Mutating a nanobody against ribosomal protein uL22c

The surface that this nanobody covered on its target, the large ribosomal subunit protein uL22c, was mostly helix, with a few loop residues alongside. It offered a mixture of hydrophobic, polar and charged side chains.

The target sequence was: MEKHTNESQSRARYLRLSTHKSKRVLEQIKGKKYNEARLILEFMPYRASKIIIKVLESALNNLEQKQSNKINREKVQIINTFVDKGPILKRFKARAQGRAFPIHKPTCHITIKLKI

The starting nanobody was: QVQLVESGGGLVQAGGSLRLSCAASGFDPSNYVMAWFRRAPGKEREFVAAILWSTGRTYYADSVKGRFTISRDHAKNTVSLQMNSLRPEDTAVYYCAALDLSAFDRGRLETYAYWGQGTRVTVSA

Backbone model:
């Protein structure tokens, strides 16, 4: 028997995002009501915010499934957010001068927890 | 000094329309989201509609989608909220807000939001 039916989470792994930038975005929404967080993410100028919206919407869907009823989104709160460093992906890009150079593609894992 | 002044509130019957206006001064709006919030008596403030000043992109709360339209006017430095098909539950004080998207490195965004004084909207049954 699950005793935390008023809480949910969603975790997305191996996101092509920097841990630092993702943490800054998540700090703006931590502790906020869902509707305010969604507004903030909608208008942030960062690519990370679009991906974080998907994690947030997944957490909301999980909460709705636990409640077995349509929920009042105005009462949903973001209780915590986590960013974990993922592996660094090494890639090479060709240059017009015929040389390849290494590029490092950071990844991270993001968790968002909600309650109602 | 940043100043937001709302106008256009009043009494209207259900099914009617009202247009709110927010005059903005004292800042460069290019990095701001202009938004309308409302507070009904005894209730928490809730989001209504927002517009990114630079591009005109909009976002609406589900409860007002299809009935309310937010717009901006660069020449008058104003943001407007056209409210159609009004319902008694739309009764509230409506607040204009400016959210500075560049404030992330100075703390939480709500610390750097600017608010107007509010304009009262009453929708009678």
């Amino acid at each position: 028997m699950e005793k935390h039916t008023n809480e949910s989470q969603s975790r997305a792994r191996y996101l092509r995002l920097s841990t630092h930038k993702s943490k800054r975005v998540l700090e703006q929404i931590k502790g906020k009501k869902y509707n305010e967080a969604r507004l903030i993410l909608e208008f942030m100028p960062y690519r990370a915010s679009k991906i974080i919206i998907k994690v947030l919407e997944s957490a909301l869907n999980n909460l709705e499934q636990k409640q077995s009823n349509k929920i009042n989104r105005e009462k949903v709160q973001i209780i915590n957010t986590f960013v974990d460093k993922g592996p660094i992906l090494k890639r090479f890009k060709a240059r017009a001068q015929g040389r390849a150079f290494p590029i490092h593609k950071p990844t991270c894992h993001i968790t968002i927890k909600l309650k109602i | 000094q940043v100043q937001l002044v709302e106008s256009g509130g009043g009494l209207v019957q259900a099914g009617g329309s009202l247009r709110l206006s927010c005059a903005a001064s004292g800042f460069d709006p290019s990095n701001y989201v202009m938004a309308w919030f409302r507070r009904a008596p005894g209730k928490e403030r809730e989001f209504v509609a927002a517009i990114l000043w630079s591009t005109g992109r909009t976002y609406y709360a589900d409860s007002v989608k299809g009935r309310f339209t937010i717009s901006r006017d660069h020449a008058k430095n104003t943001v407007s909220l056209q409210m159609n098909s009004l319902r008694p539950e739309d009764t509230a004080v409506y607040y204009c807000a400016a959210l500075d998207l560049s404030a992330f490195d100075r703390g939480r965004l709500e610390t750097y939001a600017y608010w107007g004084q509010g304009t009262r909207v009453t929708v009678s049954a």

At the outset, the binder's CDR1 and CDR2 loops gathered around target Phe43, its CDR3 loop reached across to target Gln28, Lys32 and Tyr46, and its framework met target Leu39, Arg73 and Glu74. All the structures and binding changes described here were computed, and none was observed in an experiment. Each candidate was made from the running best and compared with it, beginning with the starting nanobody.

1. With phenylalanine 104 to histidine, in CDR3, the binder was predicted to hold more loosely than the running best. Binder Phe104 had rested against target Gln28, Met44 and Tyr46. The histidine candidate could not be placed reliably, so its contacts were unknown, but a smaller, more polar ring may have been a poorer partner for methionine and tyrosine. Phenylalanine stayed.

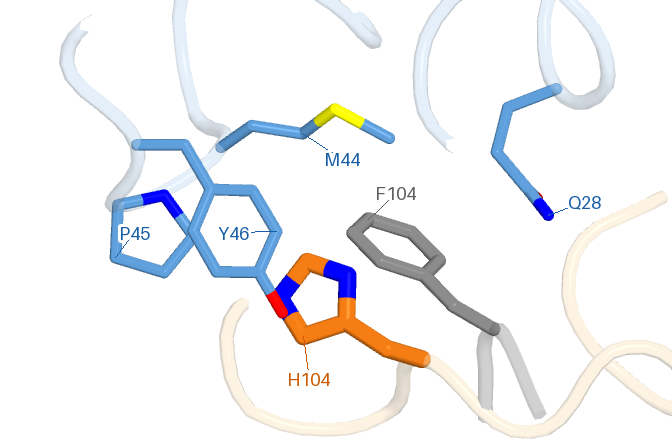
Phenylalanine 104 to histidine is shown with the old side chain in gray, the new one in orange, and target Gln28, Met44, Pro45 and Tyr46 in blue. Each close-up shows one of several predicted models, with close polar atoms joined by dashes; the text goes by what most predictions agree on, which may be fewer bonds.

2. The thing to know about tyrosine 59 to glutamate, in CDR2, was that it weakened the predicted interaction. Binder Tyr59 had lain across target Arg38, Leu39, Glu42 and Phe43, and no trustworthy arrangement emerged for its replacement. Glutamate presumably gave up that broad aromatic surface while bringing a negative charge near target Glu42. The mutation was dropped.

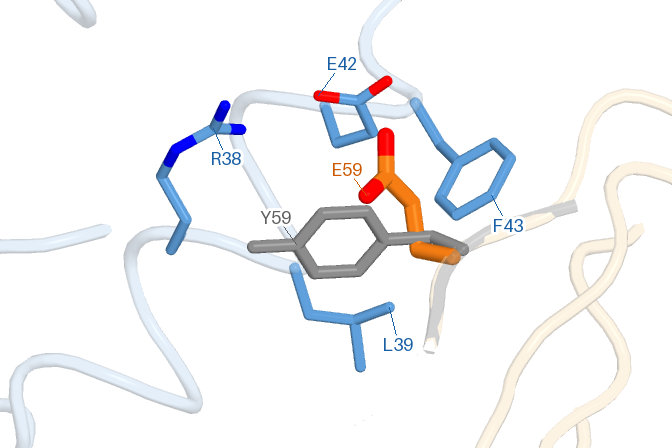
Tyrosine 59 to glutamate is laid onto the earlier design's pose beside target Arg38, Leu39, Glu42 and Phe43.

3. What happened to computed binding with alanine 50 to arginine, also in CDR2, was that it went down. The methyl group of binder Ala50 had touched target Phe43. With arginine the binder's placement was uncertain, though a long, charged side chain plausibly did not fit where a methyl had sat. The starting nanobody remained the running best.

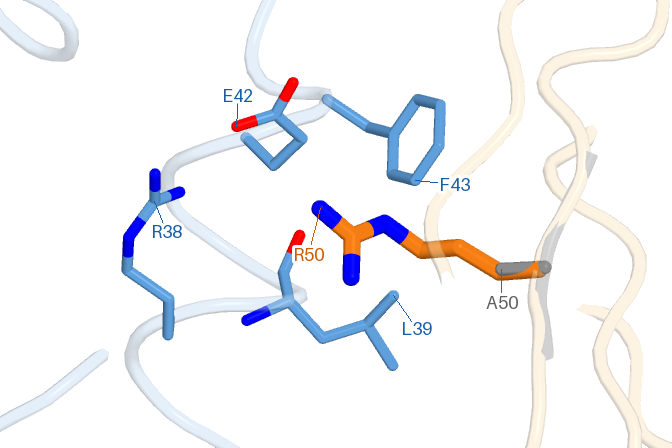
Alanine 50 to arginine is overlaid on the earlier pose with target Arg38, Leu39, Glu42 and Phe43.

4. As for glutamate 110 to alanine, in CDR3, predicted binding improved. Binder Glu110 had formed a salt bridge with target Lys32, whereas Ala110 made a backbone hydrogen bond to target Gln28, and the binder shifted on the surface. Binder Phe104 gained a backbone hydrogen bond to target Arg24, binder Asp105 a hydrogen bond to target Tyr46, and binder Asp62 a contact with target Arg73. The new seating was apparently worth more than the salt bridge. This candidate became the running best.

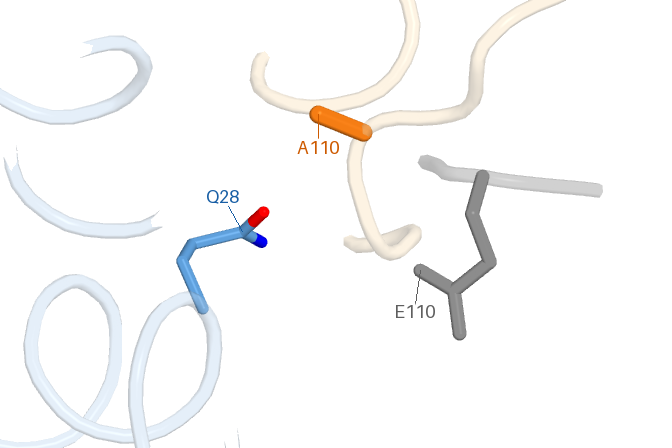
Glutamate 110 to alanine appears beside target Gln28, with the old binder laid onto the new pose.

5. The verdict on tyrosine 112 to phenylalanine, in CDR3, was higher predicted affinity than the running best. Binder Tyr112 had leaned on target Glu36, and Phe112 reached target Leu39 as well. Binder Ala110 added a backbone hydrogen bond to target Lys32, and binder Thr111 a hydrogen bond to target Glu36, while binder Asp62 stopped packing against target Arg73. Without its hydroxyl, the ring probably settled more easily beside the leucine. The mutation was carried forward.

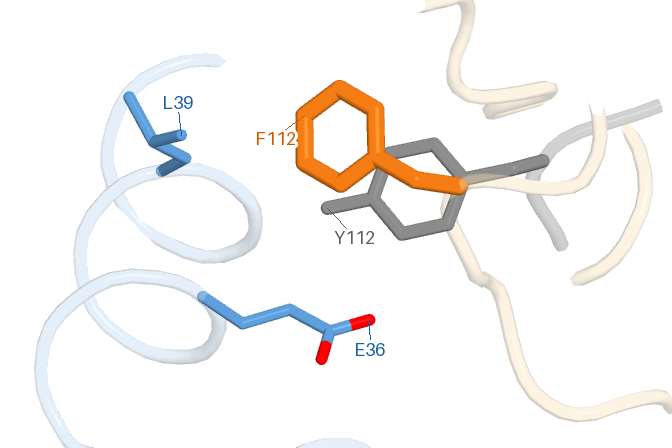
Tyrosine 112 to phenylalanine is shown with target Glu36 and Leu39.

6. With phenylalanine 112 to valine, the modelled grip was looser than that of the running best. The ring had covered target Glu36 and Leu39, but valine kept no lasting contact. Binder Thr111 also lost its hydrogen bond to target Glu36, although binder Leu99 picked up target Leu39. Valine was hydrophobic but seemingly too short to reach, and phenylalanine was retained.

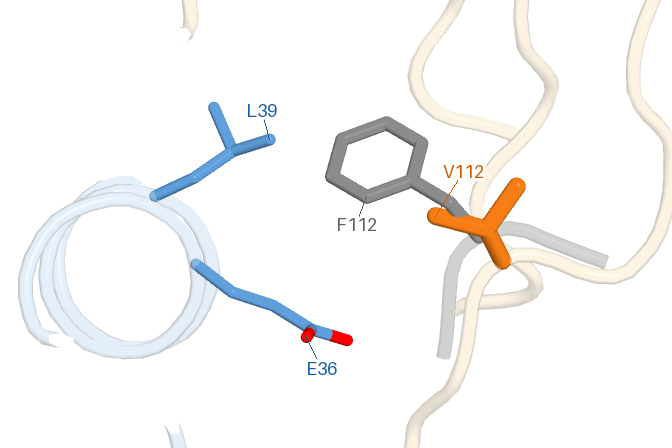
Phenylalanine 112 to valine appears next to target Glu36 and Leu39.

7. The point about alanine 110 to aspartate was that it was expected to weaken the interaction. Binder Ala110 had made backbone hydrogen bonds to target Gln28 and Lys32, while aspartate found no stable partner. Binder Thr111 lost its bond to target Glu36, binder Phe112 its packing there, and binder Phe47 its contact with target Asn35. Together with the earlier glutamate, this suggested that an acid suited the position poorly, despite the lysine nearby. Alanine stayed.

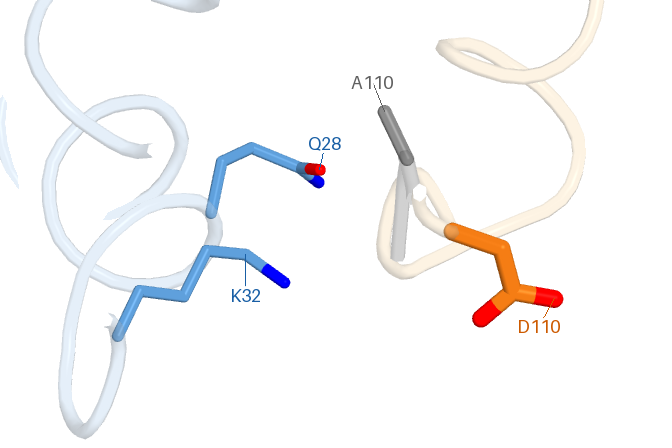
Alanine 110 to aspartate is drawn with target Gln28 and Lys32.

8. What happened with valine 33 to isoleucine in CDR1, together with leucine 109 to isoleucine in CDR3, was that predicted binding went up. Before and after, binder residue 33 touched target Phe43 and binder residue 109 touched target Gln28. Elsewhere, binder Ala50 gained a contact with target Leu39. A subtly better fit was plausible, but neither mutation could be credited alone. Both entered the running best.

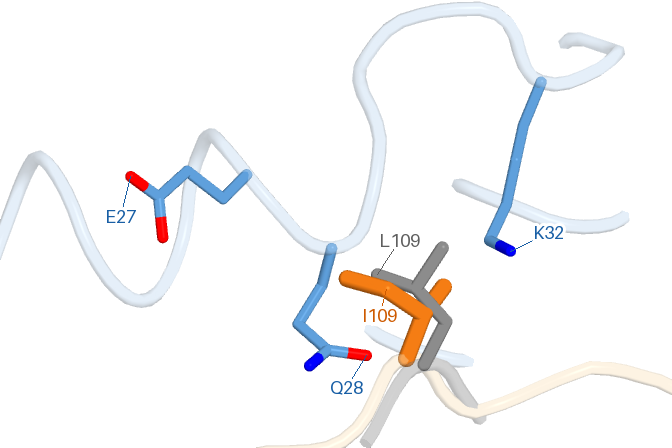
Leucine 109 to isoleucine is shown near target Glu27, Gln28 and Lys32.

9. On the matter of alanine 110 to tryptophan, computed binding suffered. Tryptophan kept the backbone hydrogen bonds to target Gln28 and Lys32 and added packing against target Ile40, Phe43 and Met44. Binder Asp62 gained a salt bridge to target Arg73, and binder Ile109 a contact with target Glu27. However, binder Glu44 left target Lys75, binder Leu99 left target Ile40, and binder Phe47 lost its backbone hydrogen bond to target Glu74. Making room for the large ring may have cost more than it returned, and it was not kept.

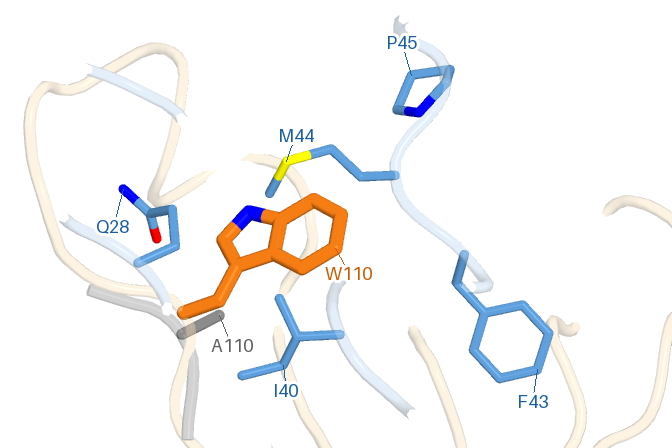
Alanine 110 to tryptophan appears among target Gln28, Ile40, Phe43, Met44 and Pro45.

10. The result for leucine 52 to phenylalanine with arginine 57 to tyrosine, both in CDR2, was lower predicted affinity than the running best. Both positions still touched target Phe43. Binder Arg57 had made a salt bridge to target Glu42 and a hydrogen bond to its backbone, while Tyr57 packed against that glutamate and hydrogen-bonded to it. Losing the charge pair may have mattered, but the mutations' effects could not be separated. Neither was kept.

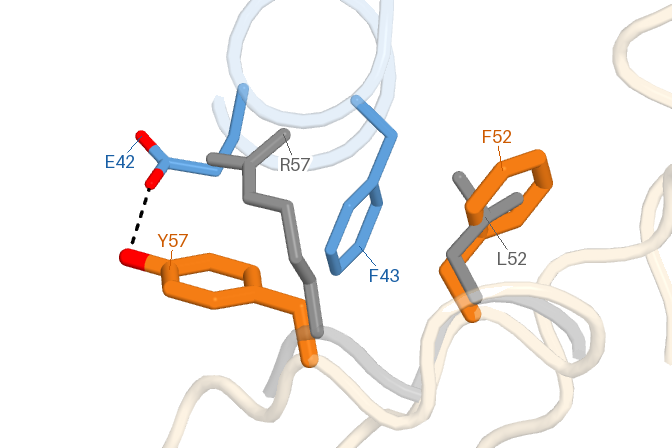
Leucine 52 to phenylalanine and arginine 57 to tyrosine are shown with target Glu42 and Phe43.

11. With leucine 52 to glutamate, the binder was predicted to be far looser than the running best. Glutamate lay against target Phe43 as leucine had, which probably meant stripping water from a charge beside a nonpolar ring. Binder Asp62 gained a salt bridge to target Arg73, but binder Glu44, Phe47 and Leu99 lost their packing with target Lys75, Asn35 and Ile40, respectively. Leucine remained.

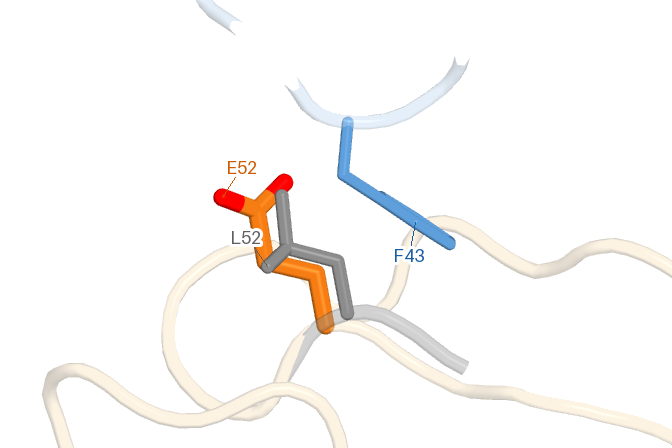
Leucine 52 to glutamate is drawn beside target Phe43.

12. The thing to know about arginine 57 to asparagine was that it greatly weakened the modelled interaction. Binder Arg57 had engaged both the charge and the backbone of target Glu42 while lying against target Phe43. The asparagine candidate gave no dependable structure of the complex, but a short, neutral side chain seemed unlikely to do all those jobs. Arginine was retained.

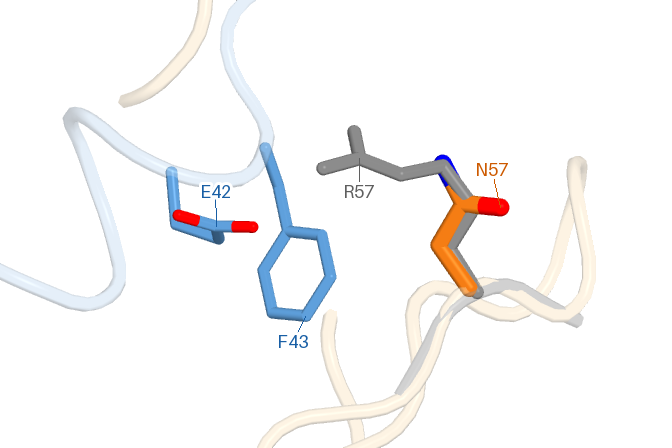
Arginine 57 to asparagine is laid onto the earlier pose with target Glu42 and Phe43.

13. What happened to expected binding with leucine 101 to tryptophan, in CDR3, was that it fell. Binder Leu101 had touched target Phe43, and tryptophan spread onto target Ile40 and Met44 too, while binder Asp62 gained a salt bridge to target Arg73. Yet binder Tyr59 and Phe104 lost their packing with target Phe43 and Arg24, respectively, and binder Phe112 lost a backbone hydrogen bond to target Glu36. The added bulk appeared to unsettle other contacts, and the running best stood.

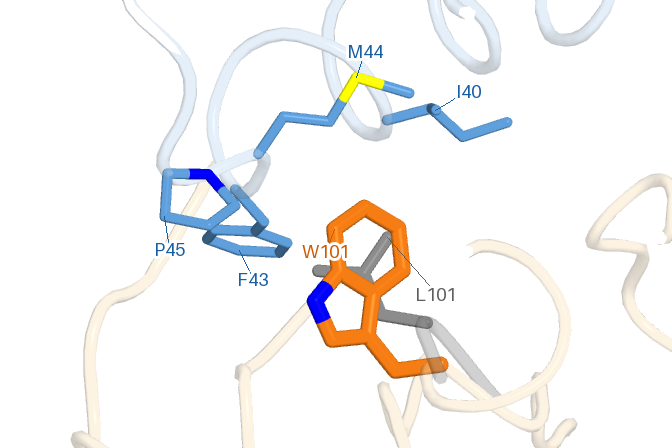
Leucine 101 to tryptophan is shown with target Ile40, Phe43, Met44 and Pro45.

14. As for isoleucine 51 to methionine in CDR2, paired with isoleucine 109 to tyrosine in CDR3, predicted binding suffered. Binder residue 51 only grazed target Phe43 in either form. Binder Tyr109 kept isoleucine's contact with target Gln28, reached target Lys32 and hydrogen-bonded to the backbone of target Lys30. These contacts did not explain the decline, and neither mutation could be singled out. Both were dropped.

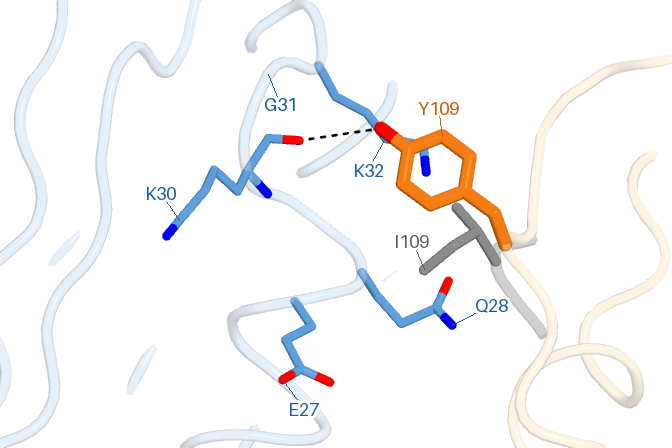
Isoleucine 109 to tyrosine appears with target Glu27, Gln28, Lys30, Gly31 and Lys32.

15. The verdict on phenylalanine 112 to lysine was a computed affinity far below that of the running best. Binder Phe112 had nestled against target Glu36 and Leu39, with a backbone hydrogen bond to the glutamate. Where the lysine candidate would sit was unclear. A possible charge pair with target Glu36 was seemingly no substitute for a flat, nonpolar ring, and phenylalanine stayed.

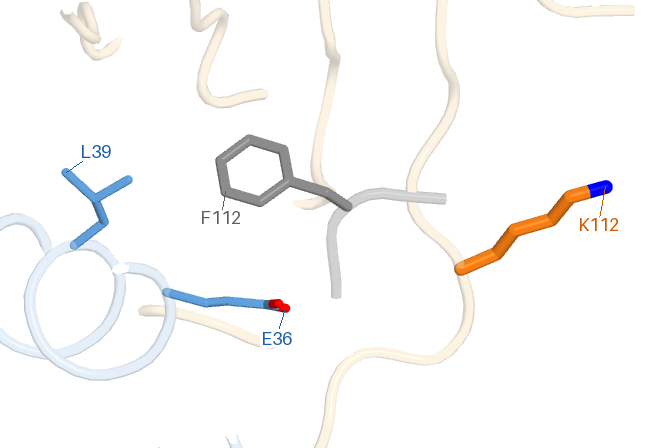
Phenylalanine 112 to lysine is overlaid on the earlier pose beside target Glu36 and Leu39.

16. With isoleucine 33 to tryptophan, the predicted hold was far looser than that of the running best. Binder Ile33 had rested on target Phe43, whereas tryptophan lay against target Leu39 and hydrogen-bonded to its backbone. Binder Tyr59 traded target Glu42 for target Asn35, and binder Asp62 gained a salt bridge to target Arg73. Binder Glu44 lost target Lys75, and binder Phe47 its backbone hydrogen bond to target Glu74. The ring was probably too large for the space beside target Phe43, and it was not kept.

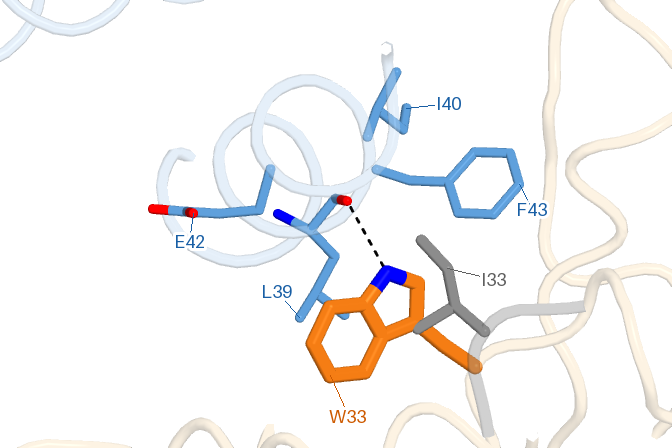
Isoleucine 33 to tryptophan is drawn with target Leu39, Ile40, Glu42 and Phe43.

The best design overall was candidate 8, which was predicted to bind far better than the start. It carried valine 33 to isoleucine, leucine 109 to isoleucine, glutamate 110 to alanine and tyrosine 112 to phenylalanine, and its interface was modelled with confidence.

Its sequence was: QVQLVESGGGLVQAGGSLRLSCAASGFDPSNYIMAWFRRAPGKEREFVAAILWSTGRTYYADSVKGRFTISRDHAKNTVSLQMNSLRPEDTAVYYCAALDLSAFDRGRIATFAYWGQGTRVTVSA

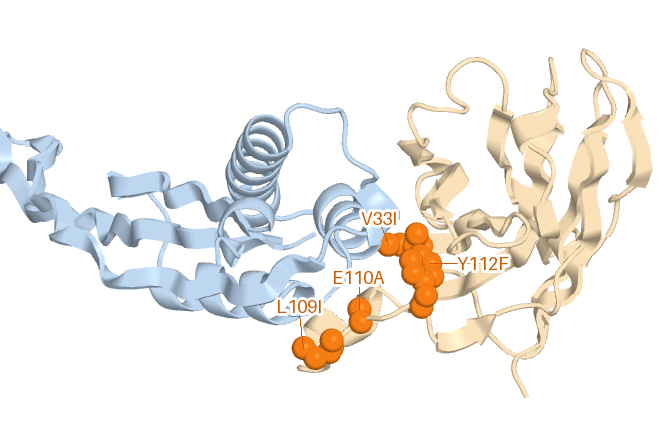
The whole final complex is shown with the target in pale blue, the binder in pale orange, and the side chains that differ from the start as orange spheres.

So what did this target want from a binder? Around target Phe43 and Leu39, the predictions favored nonpolar side chains of small or moderate size, namely binder Ile33, Ala50, Leu52 and Leu101, alongside the ring of binder Tyr59. They also favored the long, positive binder Arg57 at target Glu42.

In CDR3, they favored binder Phe104 against target Met44 and Tyr46, and binder Phe112 against target Glu36 and Leu39. Between those rings, position 110 did best with a small, uncharged alanine making backbone hydrogen bonds. Binder Ile109 sat against target Gln28, though its advantage over leucine was seen only in combination with binder Ile33.

The things to avoid, by these predictions, were charges at binder positions 50, 52, 59 and 112, acids at 110, smaller replacements at 57, 104 and 112, and tryptophan at 33, 101 or 110. Each of those tryptophans made new contacts of its own, but contacts elsewhere were lost and predicted binding fell.